Interviewer: How does a helical binder grip a surface where small side chains, a proline and a tryptophan lie among polar groups and lysines? It has to cover the nonpolar patches without stranding polar atoms away from water. That is the problem posed by this site on the iron donor protein CyaY from Acidobacteriota.

The target sequence is: MDEQEFKSRADEALQEICEAVNEAAEDYEGFEADFSSGALAVEFDAPPAKFVVSPNTPVRQVWVSAHTRSFKLDWNAEREEFVFAETNQTLLELIEWAIGKQIGREVVL

The starting minibinder, of 66 residues, is: SVAVNIQLLIAYARMAIEAIEIYLKDGTITPRSLADFLSHIANEMRETLRELEEDIEEEERRRRNQ

In silico complex, binder last:
Amino acid sequence: MDEQEFKSRADEALQEICEAVNEAAEDYEGFEADFSSGALAVEFDAPPAKFVVSPNTPVRQVWVSAHTRSFKLDWNAEREEFVFAETNQTLLELIEWAIGKQIGREVVL
Amino acid sequence: SVAVNIQLLIAYARMAIEAIEIYLKDGTITPRSLADFLSHIANEMRETLRELEEDIEEEERRRRNQ
Repeated sequence: MDEQEFKSRADEALQEICEAVNEAAEDYEGFEADFSSGALAVEFDAPPAKFVVSPNTPVRQVWVSAHTRSFKLDWNAEREEFVFAETNQTLLELIEWAIGKQIGREVVL
Repeated sequence: SVAVNIQLLIAYARMAIEAIEIYLKDGTITPRSLADFLSHIANEMRETLRELEEDIEEEERRRRNQ
């Protein structure tokens, strides 16, 4: 995957996730997402926390920091998704899991 | 909060270190591309430090008002 395609795919994915998270936040309360400067942040009120999703263009990966862990997702061309290989979760599924763990209930994005 | 912003600084520092390590092992990564990513991380750390300073001042303000 070349650099321009990676940037386009990552930007698209993060925008879509930002919209999905903020839409869900209307129902679940206590968090919000912001997509700016090519990176996504999800901030929580109680308990306070902040997740960060950052494209790492040199390595063609999307990096996620959540729950004191680091997750590195690769583009999967067949699925047309960024995927965390260890669990086979898409980026959306990983963020969904991370939010649900933070607020103590299942979240559907 | 102070704790959240400290955790973010650690996360950004880890991202920077890991990207440099990959660059040293992967000959296909250009110095320009690494520098651009590290500049992005530095900017995020700078913003996080501003938020940390604000959190510290807010906590000091609350203690004075008790």

Designer: Every structure and outcome here is a computed prediction, with no laboratory measurement behind it. Each variant carries one binder mutation and is compared with the incumbent, the best design so far.

Interviewer: Should E44L be avoided?

Designer: No, it greatly boosts predicted binding. The glutamate, on the binder's second helix, has no stable partner, whereas leucine rests against the target's A39, and binder H40 gains contact with target G38. Removing an unpaired charge beside a small nonpolar patch plausibly helps. This variant becomes the incumbent.

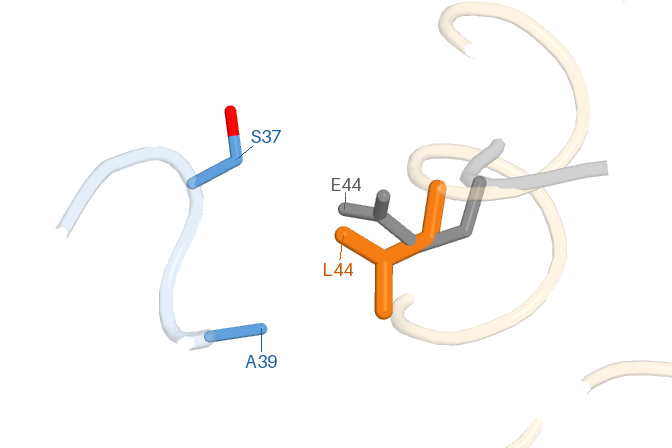
E44L beside target S37 and A39, with the old side chain gray, the new one orange and target residues blue. Throughout, dashed lines are the polar contacts of just the one model drawn; the text counts only contacts that most of the models share.

Interviewer: True or false: F37K would boost predicted affinity.

Designer: False; it falls sharply. F37, on the second helix, lies against the target's N56 and P58, and the lysine cannot be placed reliably. A flexible, charged chain is probably a poor substitute for an aromatic face against proline.

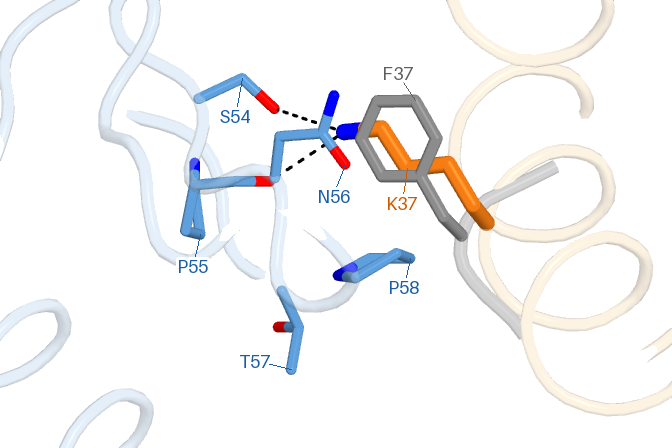
F37K with target S54, P55, N56, T57 and P58.

Interviewer: How does E47K fare against the incumbent?

Designer: About equally, by prediction. This second-helix glutamate hydrogen-bonds to target S37, while lysine forms a salt bridge with target D34 and a hydrogen bond to target S36. One polar arrangement seems to replace another, and E47 stays.

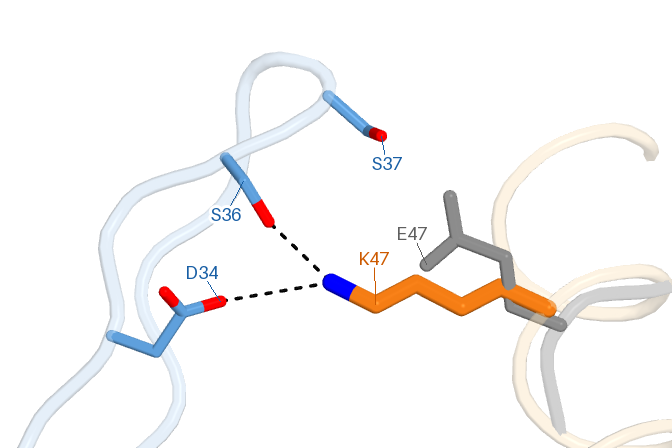
E47K with target D34, S36 and S37.

Interviewer: Is the binder expected to bind better or worse after H40F?

Designer: Much worse. H40, on the second helix, touches target G38 and hydrogen-bonds to target S54. Phenylalanine reaches the target's G38 and P55 but cannot make that bond, which may explain the loss. Elsewhere, binder M15 gains contact with target S54, and binder I22 loses target W63.

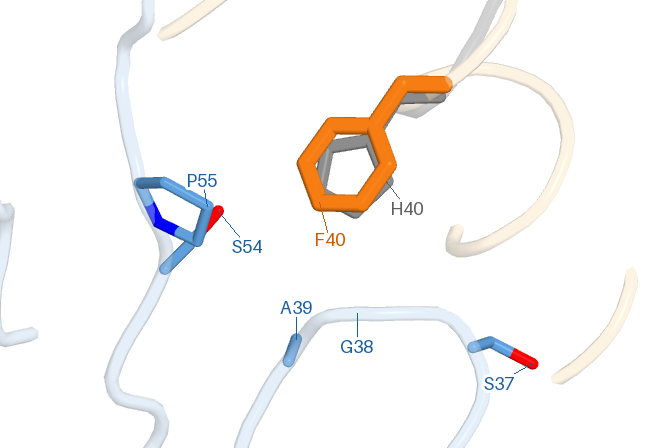
H40F with target G38, S54, P55 and their neighbours.

Interviewer: If the binder carried H40S, would modelled binding get stronger?

Designer: No, it would weaken greatly. Serine keeps neither of histidine's contacts, and binder I22 again parts from target W63. Polarity alone appears insufficient: the position seems to need both reach and a hydrogen-bonding group.

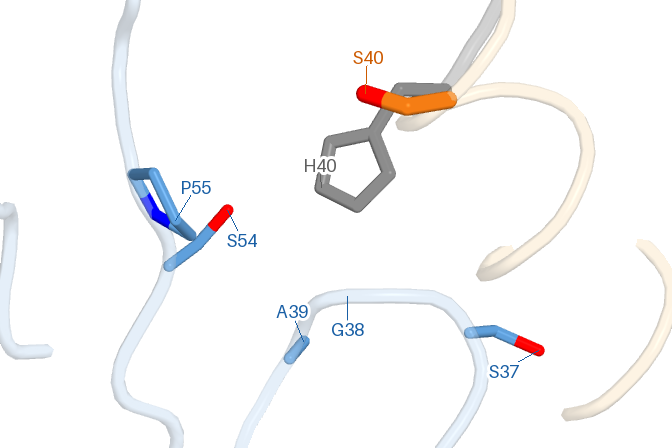
H40S with target G38, S54, P55 and their neighbours.

Interviewer: Is S1R a mutation to avoid?

Designer: Yes, predicted binding drops. The serine at the binder's N-terminus only grazes target P48. Arginine adds a hydrogen bond to the backbone of target F44 and a salt bridge with target D45. These look favorable, so the contacts don't explain the decline.

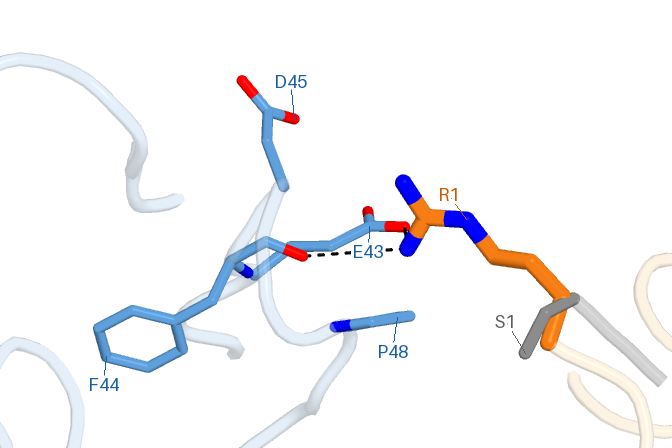
S1R with target E43, F44, D45 and P48.

Interviewer: True or false: S33V would raise computed affinity.

Designer: False; it drops steeply. S33, on the second helix, skims the target's E3, T57 and P58. Valine presses against P58, while binder I22 loses target W63. Valine branches right beside the backbone, and that shape might disturb how the helices sit.

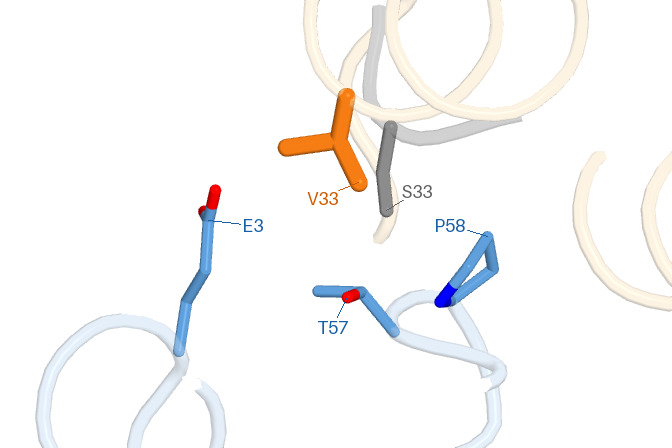
S33V with target E3, T57 and P58.

Interviewer: How does T28S compare with the incumbent?

Designer: It is predicted to do about as well. Neither side chain holds a target contact from this binder loop, so the lost methyl group probably matters little.

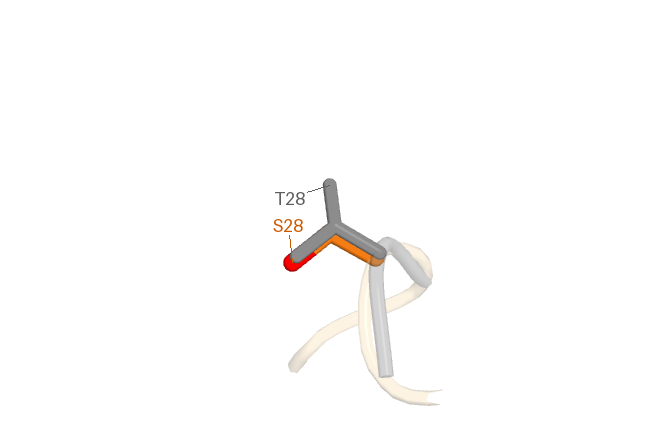
T28S, with no target residue close enough to be drawn.

Interviewer: Would predicted binding be better or worse after L8V?

Designer: Better. Leucine and valine at this first-helix position both lie against the target's K50 and V52, so the contacts leave the gain unexplained. Perhaps the shorter chain fits more comfortably against the strand. The incumbent is now E44L/L8V.

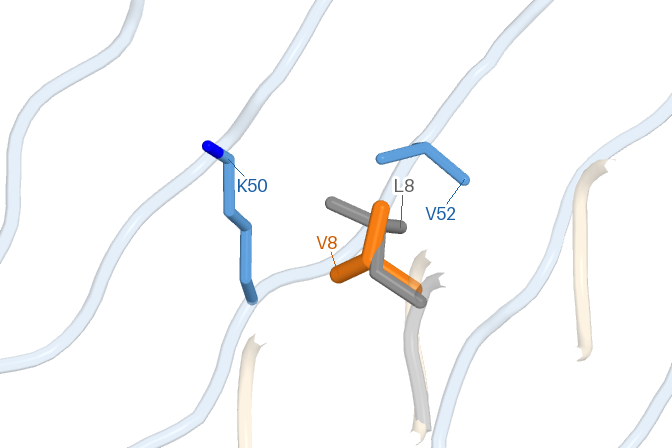
L8V with target K50 and V52.

Interviewer: With A19T, would binding be expected to strengthen?

Designer: Yes, the prediction is stronger binding. The alanine, on the first helix, only brushes the target's N56 and W63. Threonine hydrogen-bonds to N56 and sits against target P58. Having both a hydroxyl and a methyl likely suits a spot where an amide adjoins a nonpolar ring. The incumbent becomes E44L/L8V/A19T.

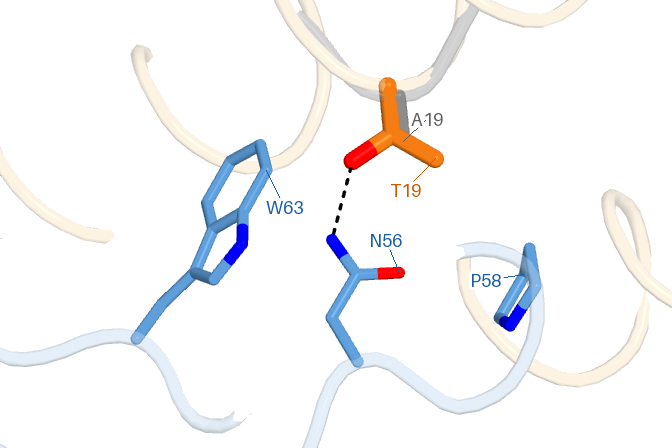
A19T with target N56, P58 and W63.

Interviewer: Should S33M be avoided?

Designer: Not necessarily; it is predicted to be neutral. Methionine makes fuller contact with target P58 than serine does, but binder T19 loses its own contact there, so the two may cancel. Valine's trouble could thus be shape more than size, although the incumbent differs between the two comparisons. S33 stays.

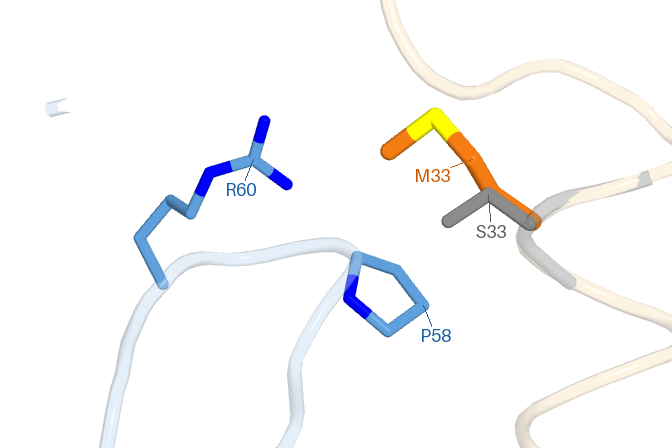
S33M with target P58 and R60.

Interviewer: True or false: E18R would improve modelled affinity.

Designer: False; it stays level. E18, on the first helix, leans on target W63 and forms a salt bridge with target K72. Arginine keeps the tryptophan contact and gives up the bridge, suggesting that this charge pair contributes little overall.

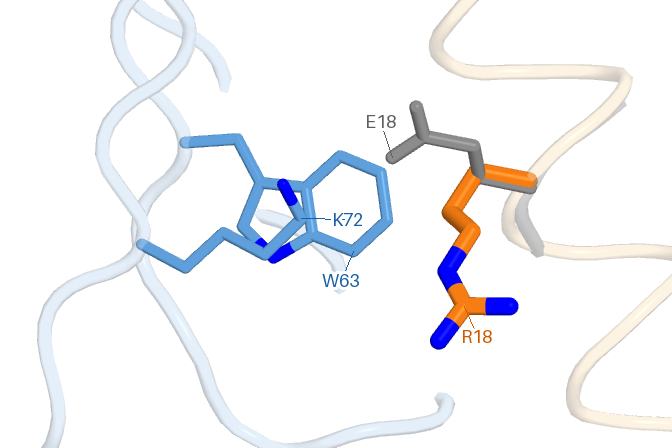
E18R with target W63 and K72.

Interviewer: And how does E18D fare?

Designer: About the same as the incumbent, in the prediction. Aspartate is shorter but preserves both the contact with target W63 and the bridge to target K72. The position appears tolerant of length as well as charge, and E18 remains.

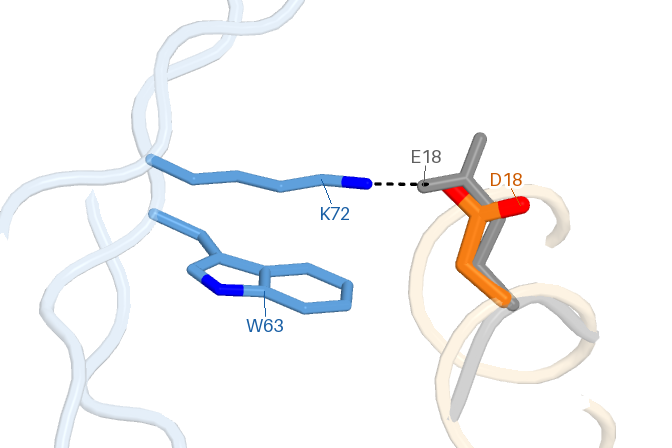
E18D with target W63 and K72.

Interviewer: Is computed binding better or worse after L44H?

Designer: Neither; it should be similar. Histidine keeps leucine's contact with target A39, touches target S37 and hydrogen-bonds to its backbone, while binder V8 loses target V52. The position may simply need a largely uncharged side chain that reaches A39. Leucine is retained.

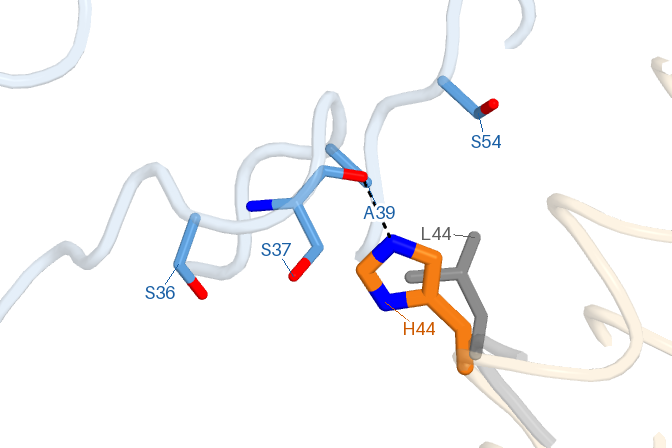
L44H with target S36, S37, A39 and S54.

Interviewer: If the binder carried E47L, would its predicted grip tighten?

Designer: No, it would stay about the same. Leucine gives up the hydrogen bond to target S37 and scarcely reaches that residue. Together with E47K, this suggests that the bond is dispensable.

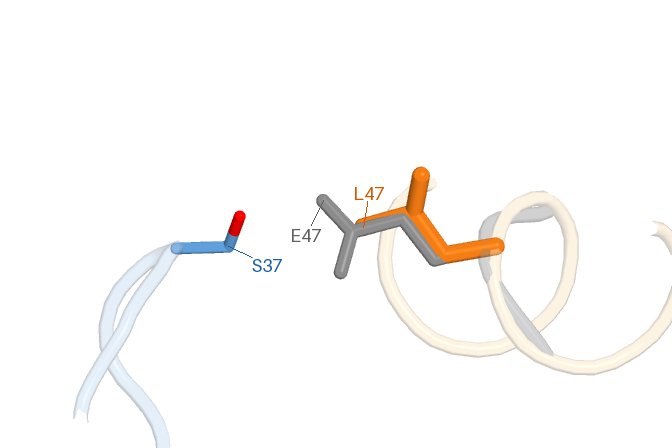
E47L with target S37.

Interviewer: Should a designer steer clear of I22T?

Designer: Not necessarily; the computed effect is neutral. I22, on the first helix, covers the target's V59 and W63, while threonine retains only a glancing contact with V59. That cautions against blaming the H40F, H40S and S33V results on binder I22 losing target W63.

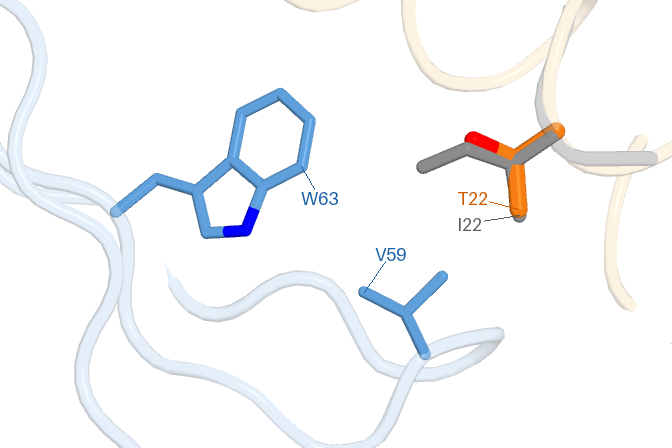
I22T with target V59 and W63.

Interviewer: True or false: T19G would increase predicted affinity.

Designer: False; it goes down. Glycine loses the hydrogen bond to target N56 and the contact with target P58, leaving a faint touch on target W63. This supports a role for threonine's contacts, though glycine's tendency to destabilize helices could also contribute.

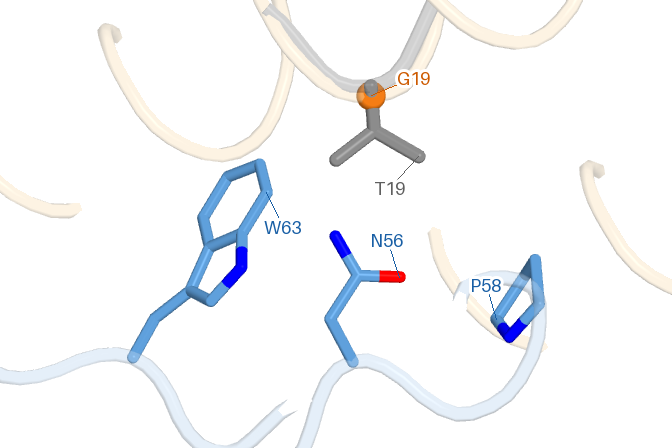
T19G with target N56, P58 and W63.

Interviewer: Briefly, how does R14S measure up to the incumbent?

Designer: The prediction puts them about level. The arginine, on the first helix, has only marginal contact with target T68, and serine has no lasting contact. There is apparently little to lose here.

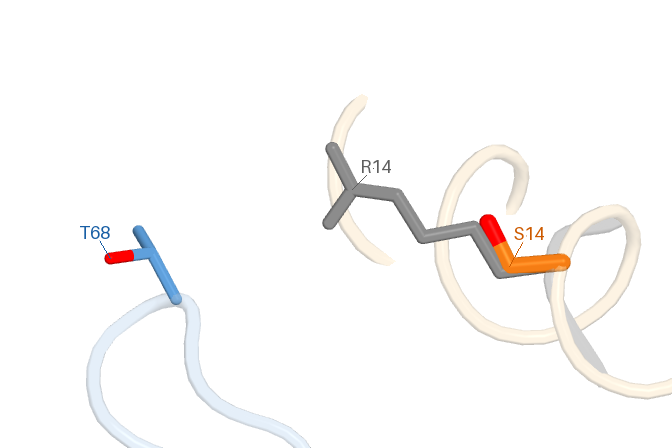
R14S with target T68.

Interviewer: Would modelled binding be better or worse after E51D?

Designer: Neither; it should be much the same. Both acids form a salt bridge from the second helix to target K50, whose flexible side chain can presumably accommodate the shorter partner.

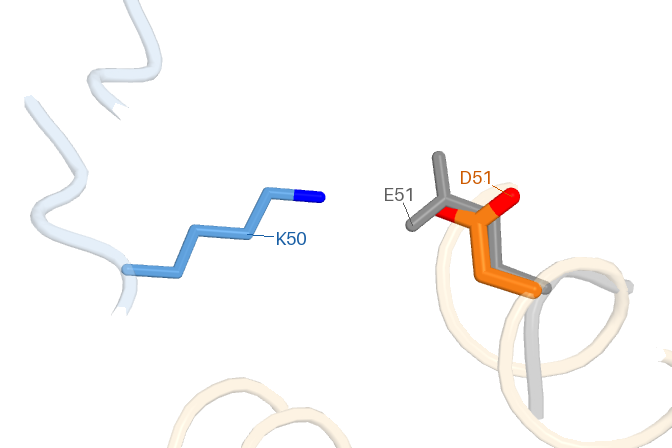
E51D with target K50.

Interviewer: Which design is best overall?

Designer: E44L/L8V/A19T, which is predicted to do far better than the start and has a confidently modelled interface.

Its sequence is: SVAVNIQVLIAYARMAIETIEIYLKDGTITPRSLADFLSHIANLMRETLRELEEDIEEEERRRRNQ

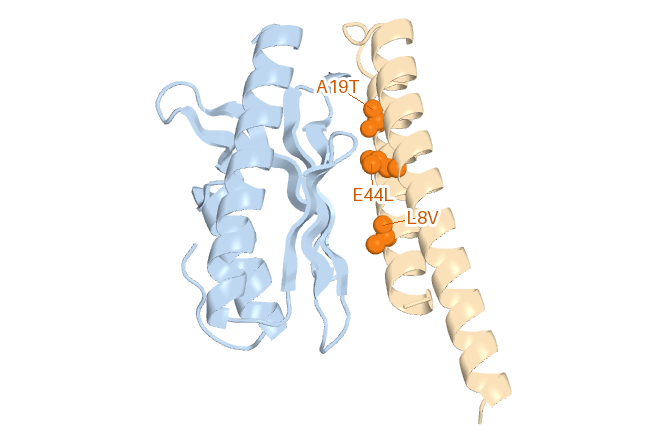
The whole final complex, with the target pale blue, the binder pale orange and the side chains of E44L/L8V/A19T as orange spheres.

Interviewer: So what does this target want from a binder?

Designer: On the binder's second helix, the predictions favor an aromatic F37 against target N56 and P58, H40 hydrogen-bonding to target S54, and leucine or histidine at position 44 over target A39. On the first helix, they favor a compact V8 against target K50 and V52, and T19 to meet both target N56 and P58. Binder V4, Y12, M15 and I29 also line the interface, but no variant tests them.

The predictions tolerate the substitutions tried at binder positions 14, 18, 22, 28, 47 and 51, and adding a salt bridge brings no gain in these variants. They disfavor glutamate at 44, lysine at 37, phenylalanine or serine at 40, valine at 33, glycine at 19 and arginine at 1. Overall, they favor well-fitted, uncharged side chains over the target's nonpolar patches, with hydrogen-bonding partners for its S54 and N56.